Antibody Fv design against a bacterial MoaD/ThiS family protein

The target is a bacterial MoaD/ThiS family protein: MKIKVELKGFPIVSDVIGKKSLELDIDGRTLSDVIENLIGLYGTKVKEAFYDEKGRFDPIIQVALNGKTFVSPEEFGRPILQDGDTVAFLLLLAGG

The starting Fv, numbered sequentially along each chain: VH: EVQLVESGGGLIQPGGSLRLSCVVSGFRYRSDFMSWIRQAPGKGLEWVSVIQDESDIYYADSVKGRFTISRDSSQNTLYLQMNSLRAEDTAVYYCARGRRMPYAWGQGTLVTVSS VL: DIQMTQSPSPLSASVGDRVTITCQASQDIDDDLNWYQQKPGKAPKLLIHDADFLAAGVPSRFSGSGSGTDFTFTISSLQPEDIATYYCQQGYDTPWTFGGGTKVEIK

Folding the sequences together gives this model.
């Protein structure tokens, strides 16, 4: 299934990858599958951008599906993705 | 909420040394770039140095050979060792998360180099 | 080094005015241009990155545009809390240089 990933709002990963957006061809339907695919393509520096040293997803990161629905980390294992969906990763900077 | 707290600034004579520290609180990461950016009183902003890890370090030409950036990956702490300080190094020194796009900044620590 | 030239500096405007600041790079930098707000005694705050992407939590009255060498920052309706110095900064090549700043004042 083809998923569009938007990274313009997530400089931690876009800076490491050198891309602001990309299209993934994944064998799953979950946000965990998207993240694992990115880590598989670009290595441990991408993993460290998403997770702390204890494996917890960084709470400063917001995940949006199709520009409308925010997805919490508890739902990353749910098969909610459809072919052609857009997943955006965004830093929450308002706390500064 | 991300917070960065600089410390170690002060008044020093020319030729002296200072070590700045920046503690990152509220989240942890090991792969992101960390920067030092300075602002002389009444002046604009100047990039000083950036580090991701020991193999990926950059310095502005004006500080190369005198300043050393380092980080303690276990303590979420960034350092700037400043040697052979000059009057033109007088500035507020900010730590920031990022390199080409510094997106989270500390409040700065003032370094004054004067006889 | 890539030179970043901002104009105007300074800028005086009234509350409610549309404010426009321009930034010109000495070479093509694609869209690798960021905008910061700095209030007196405070650290810079990222408002816009990659020319036109509004950072999360930043009011929608702020916007940016441009690519290549010519970039524009706009406040659609100036508010009293927008009094600050605004900086552009290129992220294209080292050293990542800043513009000279534009101080925005209420007249």
């Amino acid at each position: 299934m083809k998923i569009k990933v938007e990274l313009k709002g997530f400089p931690i990963v876009s800076d490491v990858i050198g891309k602001k957006s990309l299209e993934l061809d994944i064998d799953g339907r979950t946000l965990s599958d998207v993240i694992e695919n990115l880590i598989g393509l670009y290595g441990t520096k991408v993993k460290e951008a998403f997770y702390d040293e204890k494996g917890r997803f960084d709470p400063i990161i917001q995940v949006a599906l199709n520009g409308k629905t925010f997805v919490s980390p508890e739902e990353f294992g749910r098969p909610i993705l459809q072919d052609g969906d857009t997943v955006a990763f965004l830093l929450l900077l308002a706390g500064g | 909420e991300v917070q960065l707290v600089e410390s170690g600034g002060g008044l020093i004579q020319p030729g002296g040394s200072l070590r700045l520290s920046c503690v990152v609180s509220g989240f942890r990461y090991r792969s992101d770039f960390m920067s030092w950016i300075r602002q002389a009183p009444g002046k604009g902003l100047e990039w000083v140095s950036v580090i991701q890890d020991e193999s990926d370090i950059y310095y502005a030409d004006s500080v190369k050979g005198r300043f050393t950036i380092s980080r303690d990956s276990s303590q979420n702490t960034l350092y700037l060792q400043m040697n052979s300080l000059r009057a033109e190094d007088t500035a507020v020194y900010y730590c920031a998360r990022g390199r080409r796009m510094p997106y989270a900044w500390g409040q700065g620590t003032l370094v004054t180099v004067s006889s | 080094d890539i030179q970043m030239t901002q104009s105007p500096s300074p800028l005086s405007a009234s509350v409610g005015d549309r404010v426009t600041i321009t930034c010109q790079a000495s070479q093509d930098i694609d869209d690798d241009l960021n905008w910061y707000q700095q209030k007196p005694g405070k650290a810079p705050k990222l408002l816009i990155h990659d020319a036109d992407f509004l950072a999360a939590g930043v009011p929608s009255r702020f916007s940016g545009s441009g690519s290549g060498t010519d970039f524009t920052f706009t406040i659609s309706s100036l508010q009293p809390e927008d009094i600050a110095t605004y900086y552009c900064q290129q992220g294209y090549d080292t050293p990542w240089t800043f513009g000279g700043g534009t101080k925005v004042e209420i007249k």

All structures and effects on binding here are computed, not measured, and reflect how a structure prediction model judges the interface.

Trial 1 combines heavy Q52L with light F53V, and the pair is predicted to be tolerated. Heavy L52 cannot make the glutamine's hydrogen bond to target K45. Light F53 lies against target K8, G9 and L90, whereas the smaller valine reaches only K8. These lost contacts seem to matter little in this pose, and the starting design remains the running best.

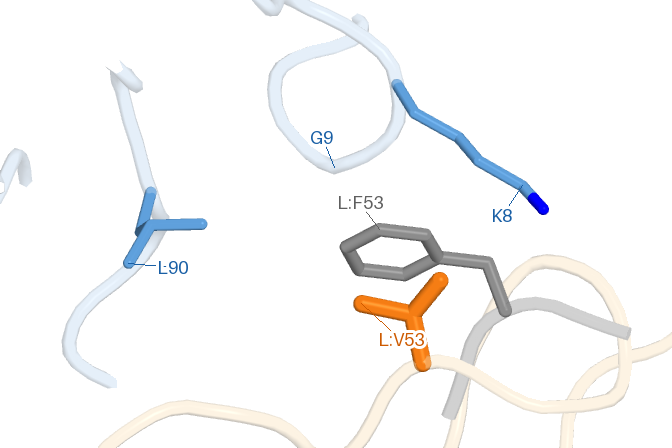
Light F53V beside target K8, G9 and L90, with the old side chain gray, the new one orange and target residues blue. Dashes in these pictures mark polar contacts in a single prediction; the discussion ignores those that don't recur across predictions.

Trial 2, heavy Y103Q, leaves the score essentially unchanged and is not kept. The CDR-H3 tyrosine rests on a hydrophobic patch of target P11, I12, L91 and L93, while glutamine only grazes the first two. The pose shifts and heavy R99 gains hydrogen bonds to target D15, which may offset the loss.

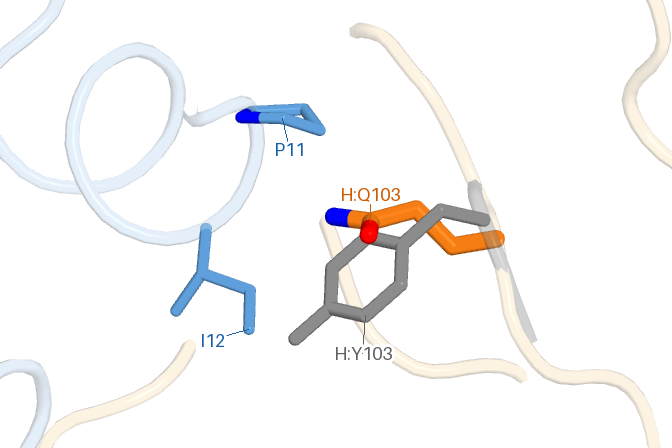
Heavy Y103Q near target P11 and I12, with the old binder laid onto the new pose.

Light F53P, in trial 3, is predicted to be neutral. Proline gives up all the ring's contacts, and light D52 loses its salt bridge to target K8. New contacts from heavy F33 and R99 to target D15 may compensate. The starting design stays in place.

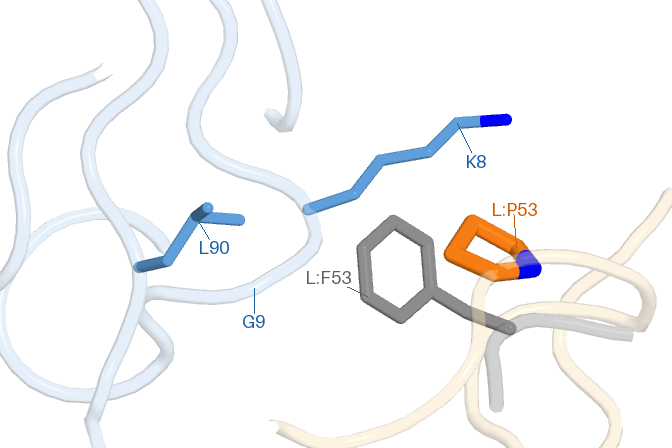
Light F53P beside target K8, G9 and L90.

Trial 4 pairs heavy R30L with light A55R and is far superior by the score. In CDR-H1, leucine still touches target E48 and E53 but gives up both salt bridges. In CDR-L2, where alanine hardly reached target L93, arginine lies along L91, L92 and L93 and hydrogen-bonds to the L92 backbone. Its long aliphatic stem and polar tip suit a leucine-rich stretch with accessible backbone.

The pose shifts, light A56 gains backbone-to-backbone hydrogen bonds with target L91 and L93, and light H49 meets target P11. Salt bridges from heavy R99 to target D15 and from light D32 to target K20 disappear. The new backbone pairing plausibly outweighs them, though neither mutation can take sole credit. Both carry forward in the new running best.

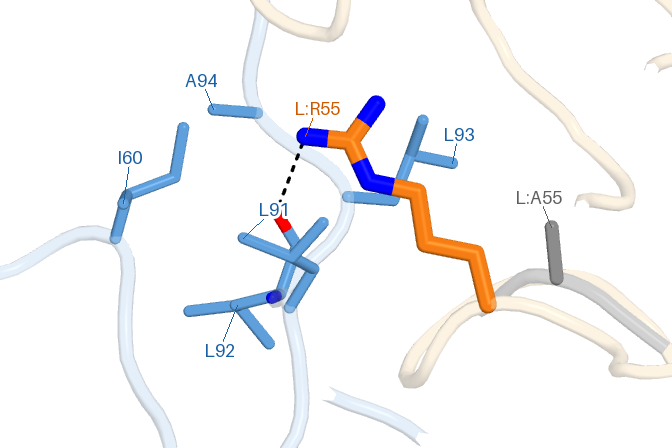
Light A55R with target I60 and L91 to A94.

Trial 5 makes light D31T and light F53L, which together are predicted to be strongly damaging. Threonine removes the CDR-L1 salt bridge to target K20, and leucine keeps target K8 but misses G9 and L90. Light D52 also loses its bridge to target K8, and light R55 its packing against target L91 and L92. Since the starting design tolerated losing light F53, either the ring matters more in this pose or the lost charge is responsible.

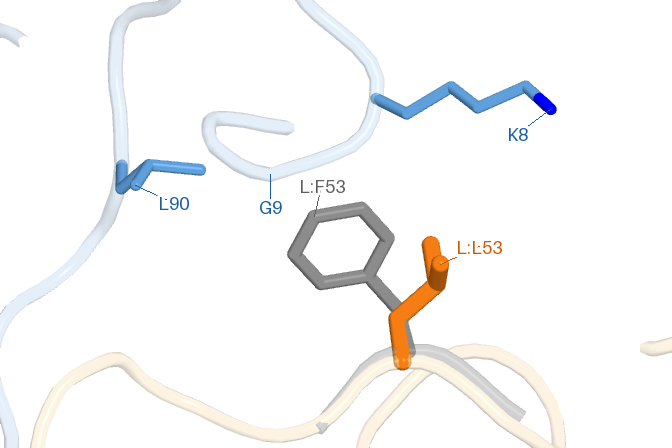
Light F53L beside target K8, G9 and L90.

With heavy L30I and light D52E, trial 6 is far inferior by the score. In the running best, heavy L30 touches target E48 and E53, and light D52 pairs with target K8. Both mutations are chemically conservative, yet the variant cannot be placed reliably on the target, so its contacts are unknown.

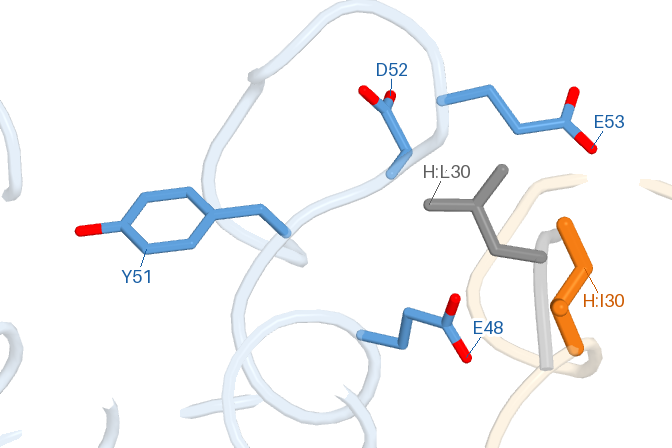
Heavy L30I near target E48, Y51, D52 and E53.

Trial 7 makes heavy L30I alone, which is predicted to be tolerated but is not kept. Isoleucine retains target E53 and lets go of E48. This points to light D52E, alone or in combination, as the problem in trial 6, perhaps because the longer acid fits poorly in CDR-L2.

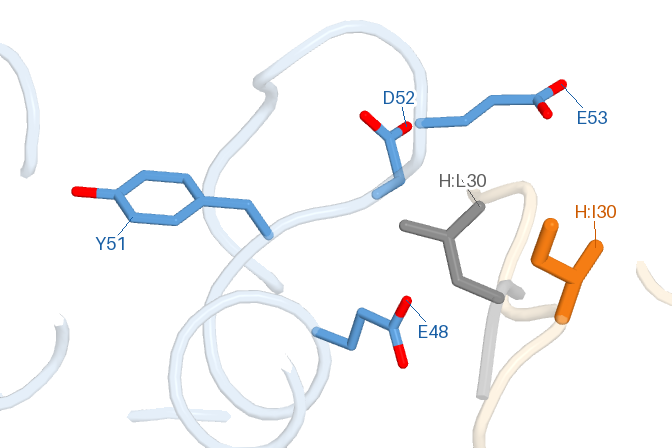
Heavy L30I with target E48 and Y51 to E53.

Trial 8 joins heavy Y103A to light A56T and is predicted to be severely damaging. Alanine removes the ring that covers target I12, I60 and L91. Threonine adds a branched side chain where the light chain backbone pairs with target L91 and L93. Either could unsettle the interface, but no dependable pose emerges to tell them apart.

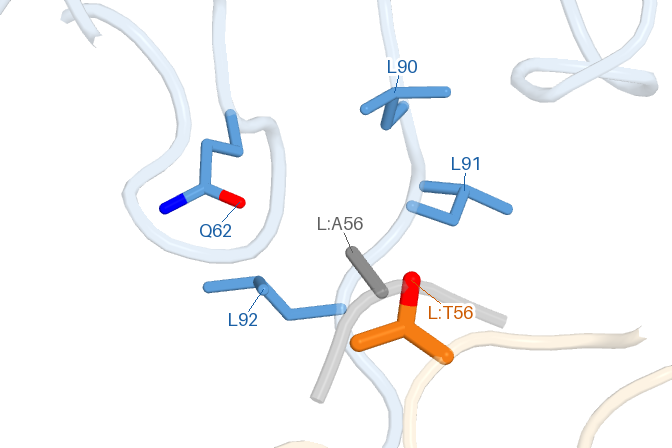
Light A56T near target Q62, L90, L91 and L92.

Heavy Y58K, in trial 9, is superior by the score and joins the running best. Neither tyrosine nor lysine at this CDR-H2 position holds a consistent contact with the target, so the contacts do not explain the gain.

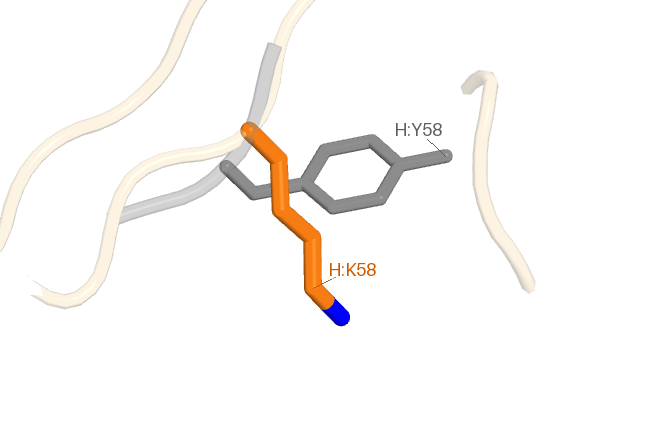
Heavy Y58K, with no target residue close enough to be drawn.

Trial 10 introduces heavy S31P, a mutation predicted to be damaging. The CDR-H1 serine sits against target E48 and hydrogen-bonds to it. Proline, with neither a hydroxyl nor a backbone NH to donate, only brushes that glutamate. Heavy L30 loses touch with it too, suggesting a local disturbance of the loop.

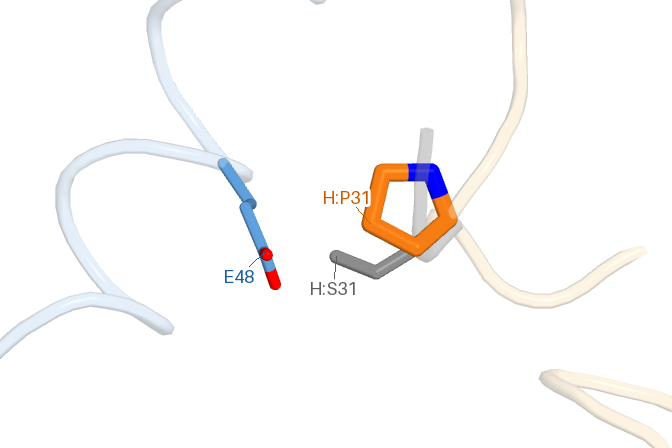
Heavy S31P beside target E48.

In trial 11, heavy R100W and light R55L give a design inferior by the score. Tryptophan trades the CDR-H3 salt bridge to target D15 for contact with target P11. Leucine nestles against target L91 and L93 but cannot make the side-chain hydrogen bond to the L92 backbone. The added hydrophobic contact apparently does not repay the polar losses.

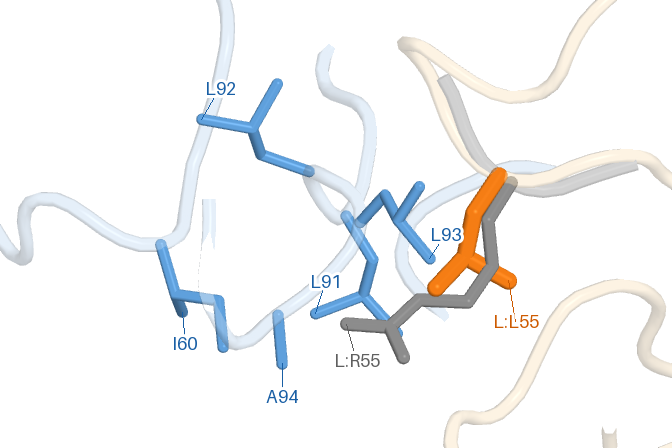
Light R55L with target I60 and L91 to A94.

Trial 12 couples light R55L with light A56F, and the predicted damage is large. The pose shifts, leaving the leucine against target L93, A94 and G95. The backbone bonds of light position 56 slide from target L91 and L93 to L93 and G95, perhaps because phenylalanine does not fit where alanine did. Heavy R28 and Y29 find new contacts, but heavy V2 leaves target P59 and heavy F27 leaves target Y51 and D52.

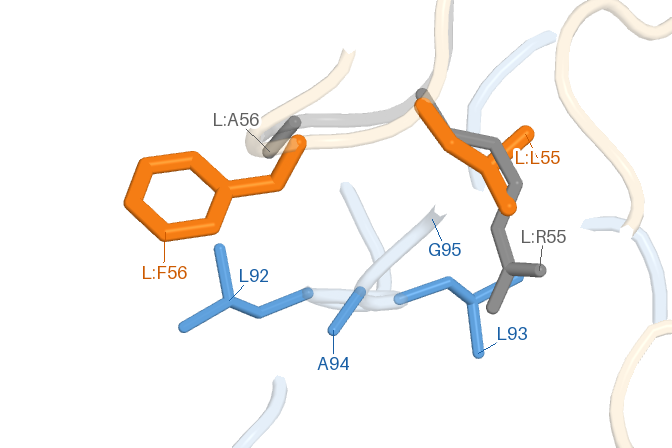
Light A56F and R55L along target L92 to G95, with the old binder laid onto the new pose.

Trial 13, light Y92R, is level with the running best by the score and is not kept. Neither side chain at this CDR-L3 position steadily engages the target, which fits the lack of effect.

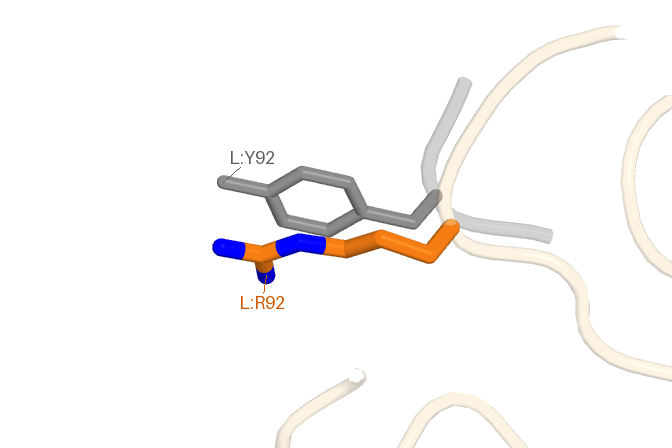
Light Y92R, with no target residue close enough to be drawn.

Heavy S31T and light R55Y make trial 14 far inferior by the score. Threonine preserves the hydrogen bond to target E48. Tyrosine loses the arginine's hold on target L92 and L93 and merely skims P11 and L91. As the pose shifts, heavy R28 gains hydrogen bonds to the target backbone, while heavy V2 and F27 lose contacts. The tyrosine looks the likelier cause, although it is not tested alone.

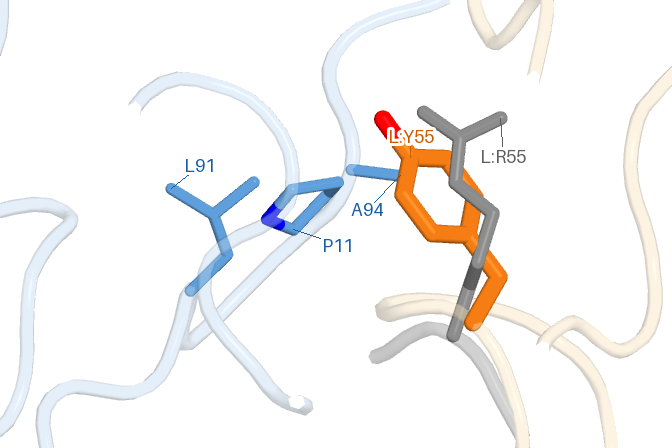
Light R55Y near target P11, L91 and A94, with the old binder laid onto the new pose.

Trial 15 combines the reversion heavy L30R with light R55L and is predicted to be damaging. Heavy R30 regains its salt bridge to target E48 and touches E53. Light L55 covers target L91, L92 and L93 but lacks the hydrogen bond to the L92 backbone. That bond may be worth more than extra packing, though the reversion could also contribute.

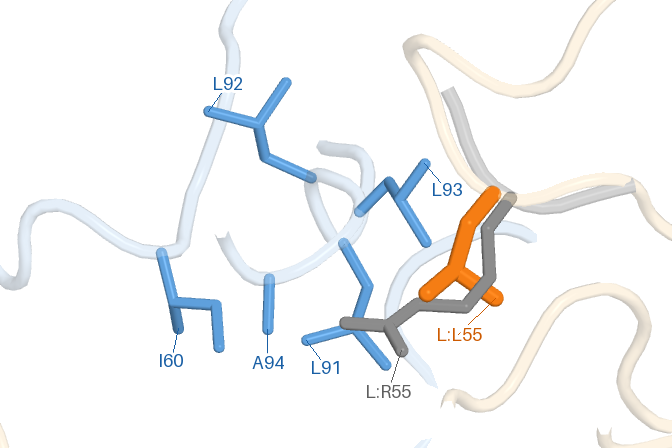
Light R55L beside target I60, L91, L92, L93 and A94.

Trial 16 makes heavy R100W alone, and the result is far inferior by the score. Tryptophan touches target D15 and hydrogen-bonds to it, but the salt bridge is gone. Heavy R28 rearranges, heavy V2 loses target P59, and heavy F27 loses target Y51. A bulky neutral ring seems a poor substitute for a flexible positive charge here. The contacts do not settle why the penalty is milder alongside light R55L in trial 11.

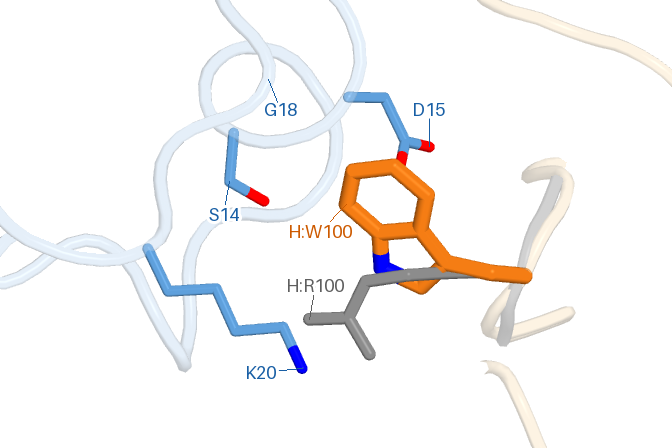
Heavy R100W near target S14, D15, G18 and K20, with the old binder laid onto the new pose.

Trial 17 brings together heavy L30Y and light H49A, a pair predicted to be strongly damaging. Tyrosine leaves target E48 and scarcely reaches E53. The framework histidine rests against target G9 and P11, whereas alanine only grazes G9. New salt bridges form elsewhere, but heavy R100 approaches the like-charged target K20 and light A56 loses its backbone bond to target L91. The histidine may help seat CDR-L2, but the two mutations are not separated.

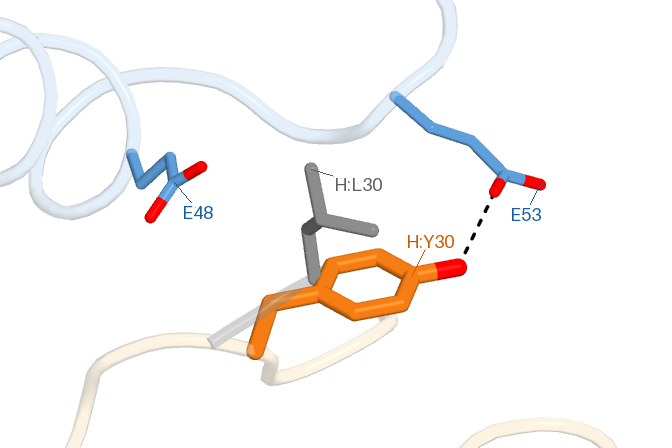
Heavy L30Y near target E48 and E53.

The overall best is the design from trial 9, carrying heavy R30L, heavy Y58K and light A55R. It is far superior to the start by the score, and its interface is predicted with moderate confidence: VH: EVQLVESGGGLIQPGGSLRLSCVVSGFRYLSDFMSWIRQAPGKGLEWVSVIQDESDIKYADSVKGRFTISRDSSQNTLYLQMNSLRAEDTAVYYCARGRRMPYAWGQGTLVTVSS VL: DIQMTQSPSPLSASVGDRVTITCQASQDIDDDLNWYQQKPGKAPKLLIHDADFLRAGVPSRFSGSGSGTDFTFTISSLQPEDIATYYCQQGYDTPWTFGGGTKVEIK

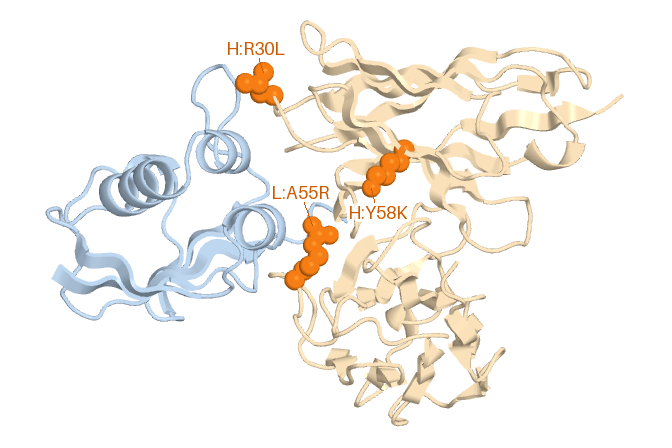
The final complex, with the target pale blue, the binder pale orange and side chains that differ from the start as orange spheres.

Against this target, the predictions favor a CDR-L2 that hydrogen-bonds to the backbone of target L91 to L93. That means arginine at light 55, supplying both packing and a hydrogen bond, and a small alanine at light 56. Around them, light H49 and F53 cover the target surface near G9, heavy Y103 covers target I12, I60 and L91, and heavy F27 lies against target Y51, D52, D58 and P59. Support for individual rings is weaker, since light F53 and heavy Y103 are replaceable in the starting design and later fare badly only in paired mutations.

Among polar contacts, the predictions favor arginine at heavy 100 opposite target D15 and a small hydrogen-bond donor at heavy 31 opposite target E48. Less directly, they favor keeping aspartate at light 31 and 52. Heavy 30 accepts leucine or isoleucine, and lysine is preferred to tyrosine at heavy 58 for no evident reason. The clearest things to avoid are tryptophan at heavy 100 and proline at heavy 31. Paired mutations also argue against leucine or tyrosine at light 55, larger side chains at light 56, and glutamate at light 52.